The target is a YCII-related domain-containing protein from Alphaproteobacteria.

Target sequence: MALTAKYLFIVSMDVEPEYEDLFNDVYDREHVPNICKVPGVITAYRLKLEEAELSVGSRAANKSAETPQKYMAIYELERADIPGSDAWAAQAEIGLWSTKVRPHTLNRRHELRKIL

Starting nanobody, numbered sequentially along the chain: QVQLVESGGGSVQAGGSLRLSCAASGTTVNLYIRGWFRQAPGKEREGVAALNTMFSSTYYADSVKGRFTVSLDNAKNTVYLQMNSLKPEDTALYYCAATDWLGVRKLKEKSYEYWGQGTQVTVSA

Co-folded model of the target and the binder:
């Protein structure tokens, strides 16, 4: 049967400007594909903050500089504990992510949400 | 700047207990993984115990399982290592470590960005 996501694991961060091209390249070519090999990871999305002024409510003056990180990855998961697993850690260590990219990231946030 | 300061080391006879503390300061980032490592003379530094603060899960080296317990006091931003039934082979310099990355191997040195100075534990026969 097809897998059905029950959780979202959300990772947000900024990156040092001089490492931004490397960050995006390694994230898309190596890191996300490797994490998607972990049992129970269904799929992933990489997102970049889209600046927009939203007039709904009191957000007309909102700017990205005081709120969300520029980059986000969202992983659809079968189980909540997958990001803490040994399998996830092993895949995250492969390639250039852990050595060449991760040290240049800033303002990192991790969130886990259950899909209702 | 994240600073980790260990305390609680000392000398004890075999079978005794000690509690190590590791206070973290200097940052608002979440230190998702808090770990303890040790280095005996002439040996490589090895992972001892770790705590995943997001899932409240703990990890132990086989050599200390059942004898050591890692815990966290969130209010003090302090991690403890309760060491019971101590043996002479537990003699080492003990380090605490931390990272704000969640998806890392918990007992591997390279997973950790921040390190304390170490506190000596000596267990006499």
């Amino acid at each position: 049967m097809a897998l059905t996501a029950k959780y979202l694991f959300i990772v947000s961060m900024d990156v040092e400007p001089e490492y931004e091209d490397l960050f995006n390249d390694v994230y898309d070519r190596e890191h996300v594909p490797n994490i998607c090999k972990v049992p129970g990871v269904i799929t992933a999305y990489r997102l970049k903050l889209e600046e927009a002024e939203l007039s709904v409510g009191s957000r007309a003056a909102n700017k990205s500089a005081e709120t969300p990180q520029k980059y986000m990855a969202i992983y659809e998961l079968e189980r909540a504990d997958i990001p803490g697993s040994d399998a996830w850690a092993a895949q995250a260590e492969i390639g250039l992510w852990s050595t060449k990219v991760r040290p240049h990231t800033l303002n990192r946030r991790h969130e886990l949400r259950k899909i209702l | 700047q994240v600073q980790l300061v260990e305390s609680g080391g000392g000398s004890v006879q075999a079978g005794g207990s000690l509690r190590l503390s590791c206070a973290a300061s200097g940052t608002t980032v979440n230190l998702y993984i808090r770990g303890w490592f040790r280095q005996a003379p002439g040996k490589e530094r090895e992972g001892v115990a770790a705590l995943n603060t997001m899932f409240s899960s703990t990890y132990y080296a086989d050599s200390v399982k059942g004898r050591f317990t890692v815990s966290l006091d969130n209010a003090k931003n302090t991690v403890y290592l309760q060491m019971n039934s101590l043996k002479p082979e537990d003699t080492a310099l003990y380090y605490c470590a931390a990272t704000d990355w969640l998806g890392v191997r918990k007992l591997k040195e390279k997973s950790y960005e921040y390190w304390g100075q170490g506190t000596q534990v000596t267990v006499s026969a």

All structures and binding outcomes described here come from computation rather than experiment.

With Leu102→Val in the binder's CDR3, the modelled complex seems more tightly bound. Both side chains rest against Phe9 and His110 in the target's strands, so the contacts alone do not explain the gain. The shorter, β-branched valine may fit this surface more easily. The variant becomes the best design so far.

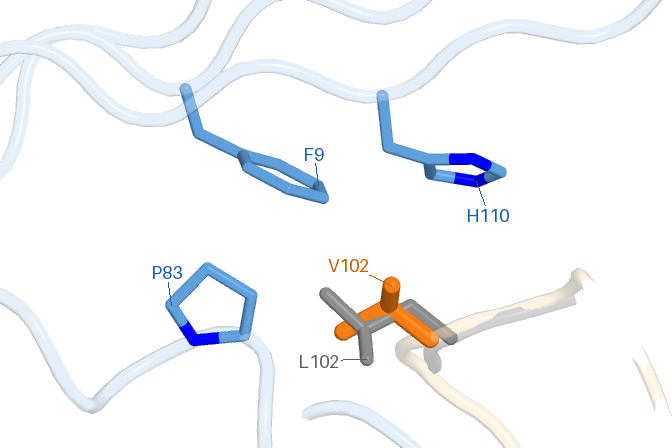
Leu102→Val beside target Phe9, Pro83 and His110, with the old side chain gray, the new one orange and target residues blue. In every panel, a dashed line is a polar contact in that particular model; the text goes by what most predictions agree on, which may be fewer bonds.

Predicted affinity following Phe55→Lys in CDR2 falls sharply relative to the best design so far. The phenylalanine lies across target Ala80, Asp81, Pro83, Gly84 and Leu112, whereas the lysine variant cannot be placed on the target reliably. This mostly nonpolar patch probably suits a broad ring better than a flexible, charged chain. Phe55 stays.

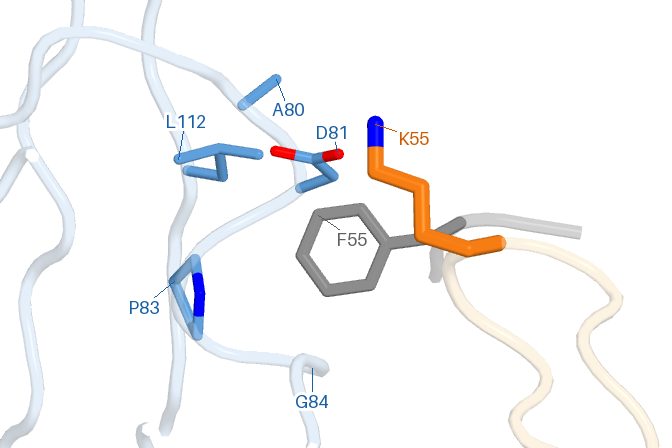
Phe55→Lys with target Ala80, Asp81, Pro83, Gly84 and Leu112.

Engagement of the target by the Tyr32→His variant, altered in CDR1, is predicted to remain about the same. Tyrosine leans against target His110 and hydrogen-bonds to its backbone. Histidine keeps the packing without the bond, suggesting that ring contact supplies much of this position's value. The replacement is not adopted.

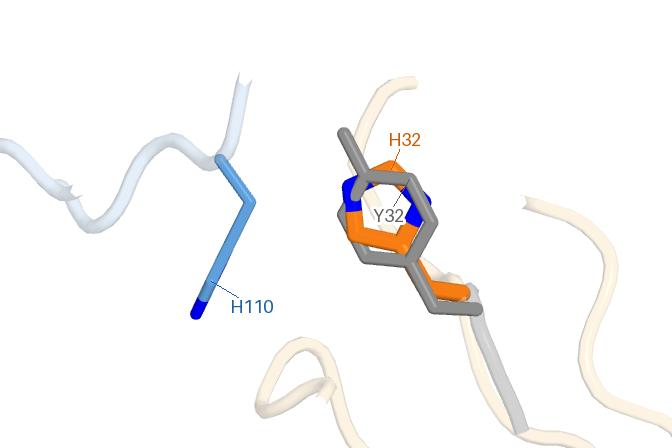
Tyr32→His beside target His110.

For binding to the target, Ser111→Met in CDR3 is predicted to be harmful. Serine only grazes target Glu93, while methionine makes fuller contact with it. A nonpolar chain beside a carboxylate may hinder its solvation without offering a polar partner in return. Ser111 is retained.

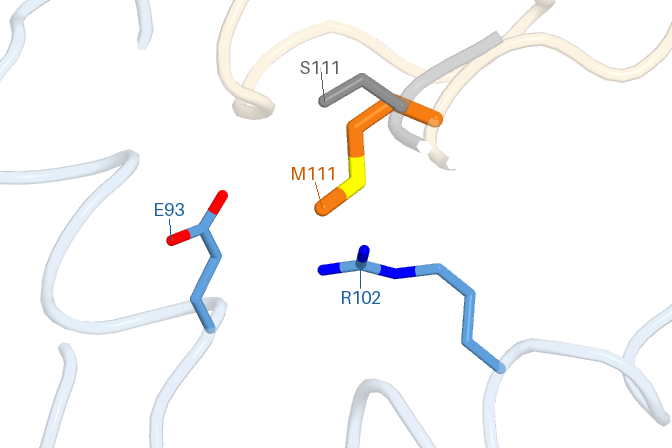
Ser111→Met with target Glu93 and Arg102.

The effect of Gly103→Tyr in CDR3 is a large drop in predicted affinity. Glycine sits in light contact with the target's helical residues Pro83, Trp88, Ala89 and Ala92, and with tyrosine no dependable binding arrangement emerges. There is probably too little room for a ring, although the loop may also need glycine's backbone flexibility. Gly103 stays.

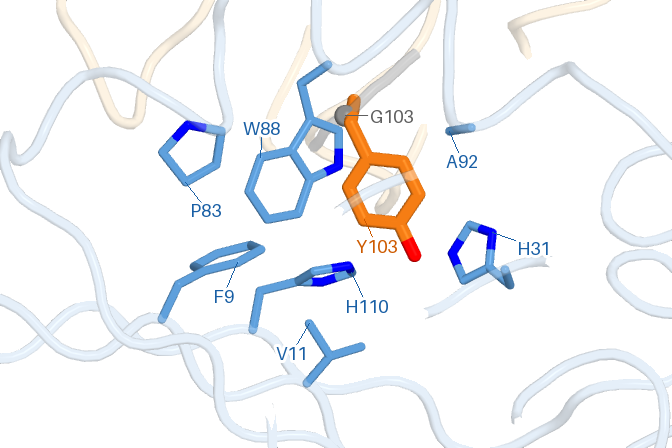
Gly103→Tyr among target residues including Pro83, Trp88, Ala92 and His110.

The next replacement, Met54→Val in CDR2, tends to worsen modelled binding. Methionine reaches target Phe9, but valine holds no consistent contact with the target, and the salt bridge from binder Glu113 to target Arg108 also disappears. Valine appears too short to reach the strand surface from here, and it is discarded.

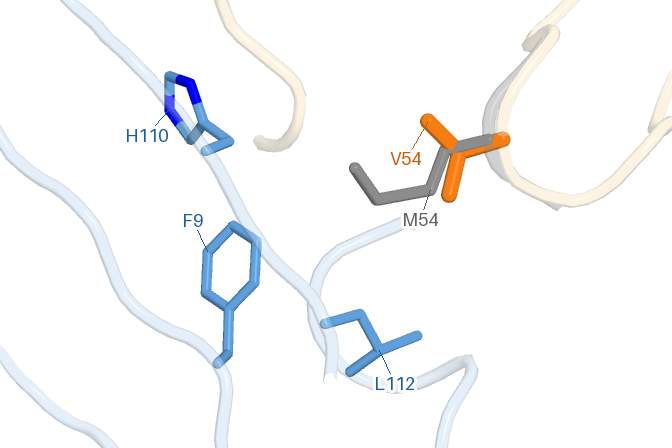
Met54→Val with target Phe9, His110 and Leu112.

With Arg105→Phe in CDR3, the complex is predicted to be more tightly bound. Arginine lies along target Ala89 and Glu93, and phenylalanine keeps these contacts while also covering Ala90. The small alanine side chains leave a nonpolar helix face that plausibly favors a flat ring over a charged group. This variant, which also carries Val102, becomes the best design so far.

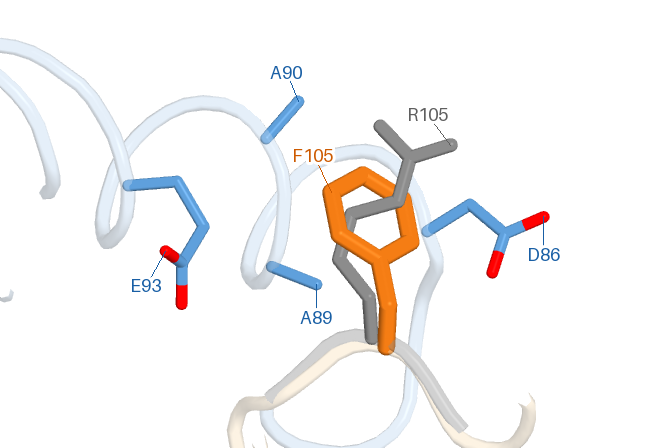
Arg105→Phe with target Asp86, Ala89, Ala90 and Glu93.

Computed affinity following Glu113→Asp in CDR3 is roughly maintained. Glutamate forms a salt bridge with target Arg108, which the shorter aspartate only brushes. The bridge may contribute little in this setting, or a nearby negative charge may be enough. Glu113 remains in place.

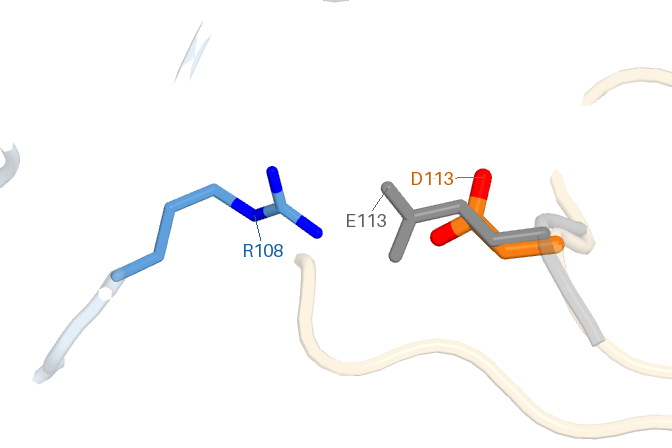
Glu113→Asp beside target Arg108.

Engagement by the Val102→Leu variant, which restores the original CDR3 residue, weakens in the model. Valine now touches target Pro83 as well as Phe9 and His110, and leucine loses the proline contact. Binder Met54 also parts from Phe9, Phe55 parts from Pro83, and Asp100 loses a backbone hydrogen bond to His110. The larger side chain seems to unsettle its neighbors, consistent with the earlier preference for valine, which is kept.

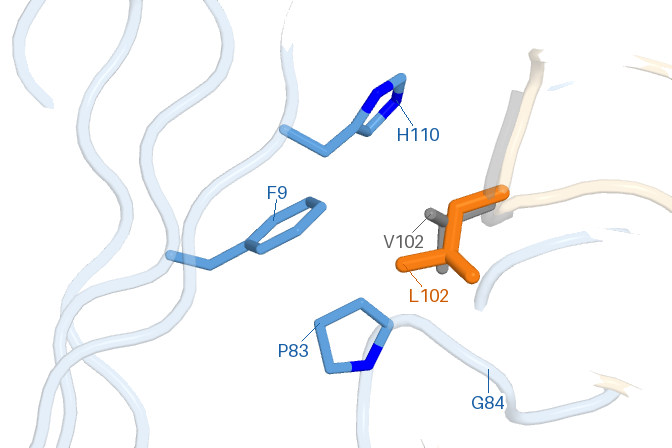
Val102→Leu with target Phe9, Pro83, Gly84 and His110.

For predicted binding, Trp101→Asp in CDR3 is beneficial. Tryptophan contacts target Met13, Arg102, Arg108 and His110. Aspartate gives up Met13 and His110 but stays against both arginines and forms a salt bridge with Arg102. Elsewhere, binder Thr99 gains a hydrogen bond to Arg102, Val102 gains a backbone hydrogen bond to His110, and Lys108 pairs with target Glu93.

In exchange, binder Met54 loses its contact with Phe9, Asp100 its backbone bond to His110, and Glu113 its bridge to Arg108. Matching the charge of the arginine patch appears to be worth more than covering it with a large ring. The variant becomes the best design so far.

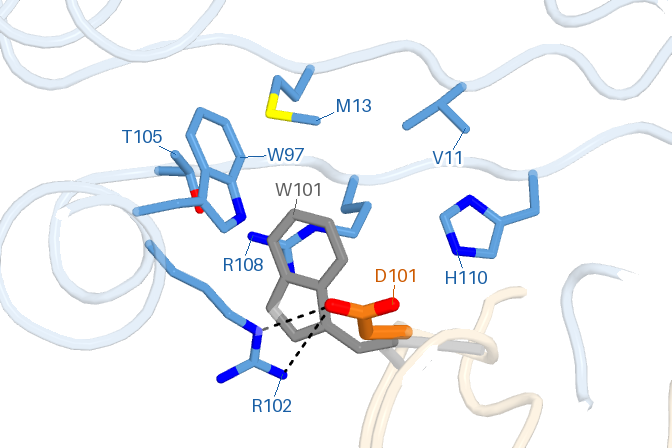
Trp101→Asp among target residues including Met13, Arg102, Arg108 and His110.

Applied with Asp101 in place, Glu113→Asp leaves predicted affinity essentially unchanged. Glutamate now pairs with target Arg102, and aspartate pairs with both Arg102 and Arg108, while binder Phe55 loses contact with Pro83. Either acid appears to serve, and the added bridge brings no net gain. Glu113 is kept.

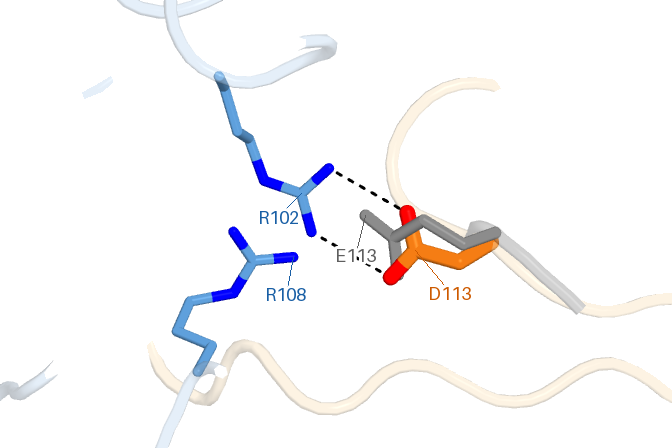
Glu113→Asp with target Arg102 and Arg108.

The replacement Asn52→Ser in CDR2 tends to leave modelled binding as it is. Asparagine makes only glancing contact with target Gly84, and serine has no persistent partner. Binder Asp100 regains its backbone bond to His110 and Glu113 its bridge to Arg108, while Phe55 slips from Ala80 and Leu112 and Thr99 loses its bond to Arg102. These shifts may offset one another, and Asn52 stays.

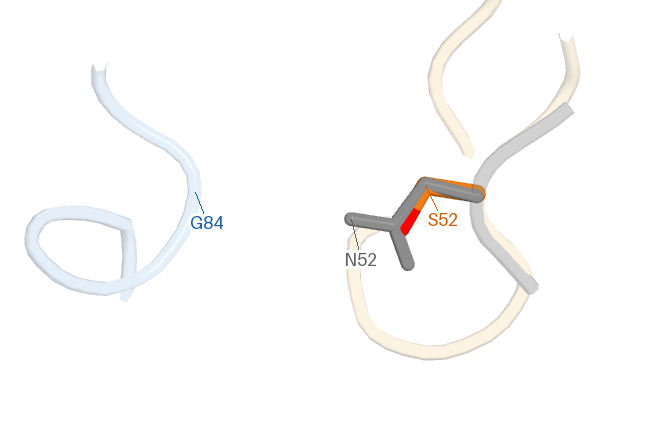
Asn52→Ser near target Gly84.

With Glu113→Tyr, the modelled complex seems more loosely bound. Tyrosine rests against target Arg102 but cannot reproduce the glutamate's salt bridge. Binder Thr99 loses its hydrogen bond to that arginine, Asp101 loses its packing against it, and Phe55 leaves Ala80. Since aspartate is tolerated here, negative charge probably matters more than exact length. The tyrosine is not carried forward.

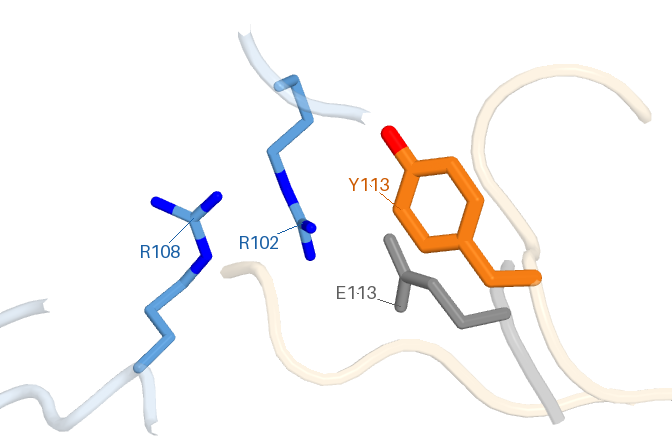
Glu113→Tyr with target Arg102 and Arg108.

Expected affinity following Asp101→Asn decreases relative to the best design so far. Asparagine is similar in size but neutral, and it only skims target Arg102, Arg108 and His110. The salt bridge from position 101 is lost, along with the links from binder Thr99 and Glu113 to Arg102 and from binder Lys108 to Glu93. This points to the charge as the organizer of the local polar network. Asp101 is retained.

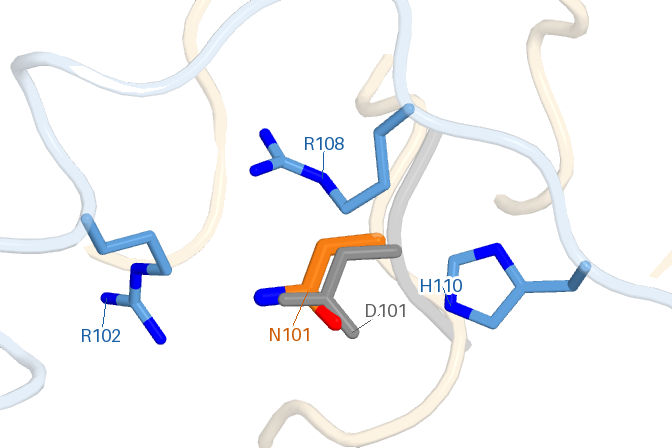
Asp101→Asn with target Arg102, Arg108 and His110.

Predicted engagement of the target by the Tyr32→Asp variant wanes. Tyrosine lies against target Arg109 and His110 and bonds to the His110 backbone, whereas aspartate makes only slight contact with His110. Binder Val102 also loses its Pro83 contact and its backbone bond to His110. New contacts from binder Met54 to Phe9, and from Asp100 to Arg102 and His110, do not compensate. Together with the tolerated histidine, this suggests that the position needs a ring, and Tyr32 stays.

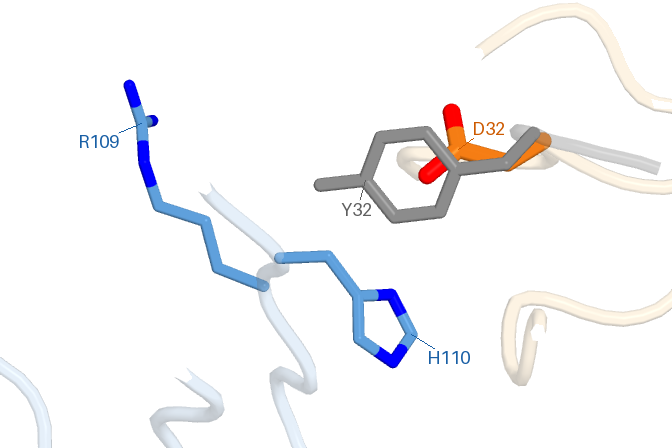
Tyr32→Asp with target Arg109 and His110.

For binding to the target, Asp100→Glu in CDR3 is computed to be detrimental. Aspartate lies against target Arg108 in a salt bridge, while glutamate instead makes a backbone hydrogen bond to His110. Binder Glu113 picks up Arg108, but Asp101 loses its packing there, Thr99 its bond to Arg102, and Phe55 its contact with Leu112. Because the charge is unchanged, the extra length is the likely problem. Asp100 is kept.

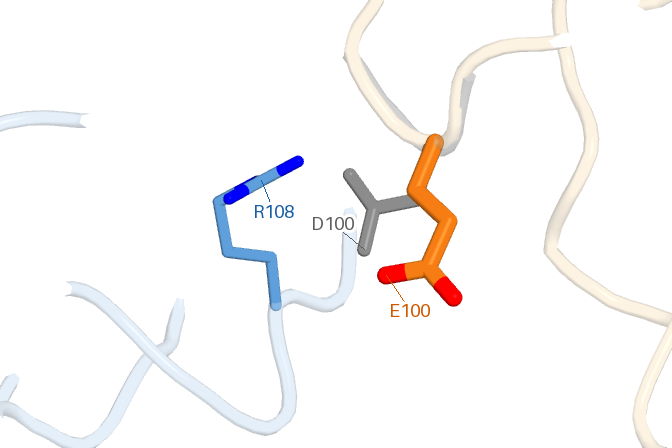
Asp100→Glu beside target Arg108.

The effect of Asp101→Ala is to lower predicted affinity greatly. Alanine forms no salt bridge and is only marginally in contact with target Arg102 and His110. Binder Thr99 loses its bond to Arg102, Asp100 its packing against Arg108, and Val102 its backbone bond to His110, although Glu113 gains a bridge to Arg108. Alanine may fare worse than asparagine because it removes polarity and reach as well as charge. Asp101 stays.

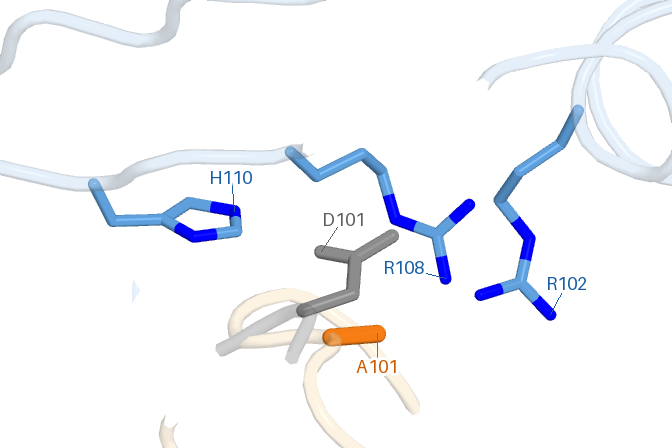
Asp101→Ala with target Arg102, Arg108 and His110.

The best design overall carries Trp101→Asp/Leu102→Val/Arg105→Phe, all in CDR3. It is predicted to bind far better than the starting nanobody, and its interface is modelled with confidence.

Final sequence: QVQLVESGGGSVQAGGSLRLSCAASGTTVNLYIRGWFRQAPGKEREGVAALNTMFSSTYYADSVKGRFTVSLDNAKNTVYLQMNSLKPEDTALYYCAATDDVGVFKLKEKSYEYWGQGTQVTVSA

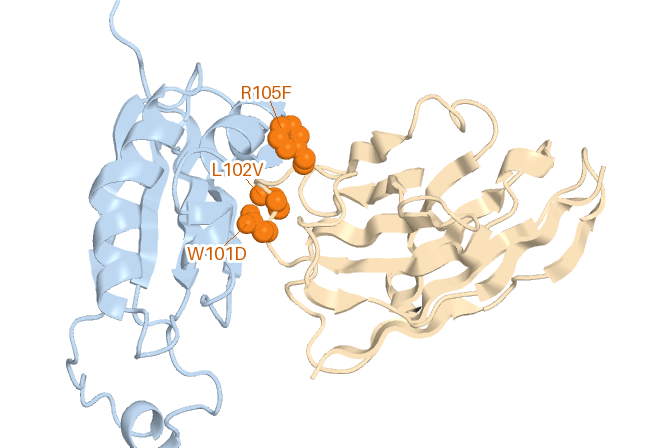
The whole final complex, with the target pale blue, the binder pale orange and side chains that differ from the start as orange spheres.

The predictions favor a binder that presents acids to the target's Arg102 and Arg108. Aspartate is preferred at binder positions 100 and 101, either acid serves at 113, and Thr99 adds a hydrogen bond. On the neighboring nonpolar surfaces, they favor compact valine at 102 against target Phe9, Pro83 and His110, phenylalanine at 55 over the patch around Pro83 and Leu112, and phenylalanine at 105 on the helix face at Ala89 and Ala90. A ring at 32 and the long methionine at 54 complete the packing around target His110. Binder Lys108 and Lys110 pair with target Glu93 in the final model, though neither position is varied.

The changes to avoid, by these predictions, are above all a bulky residue in place of Gly103, lysine in place of Phe55, and loss of the charge at 101. Longer side chains at 100, 102 and 111, valine at 54, aspartate at 32 and tyrosine at 113 are also disfavored. Across the variants, matching charge and size to each patch appears to matter more than adding contacts.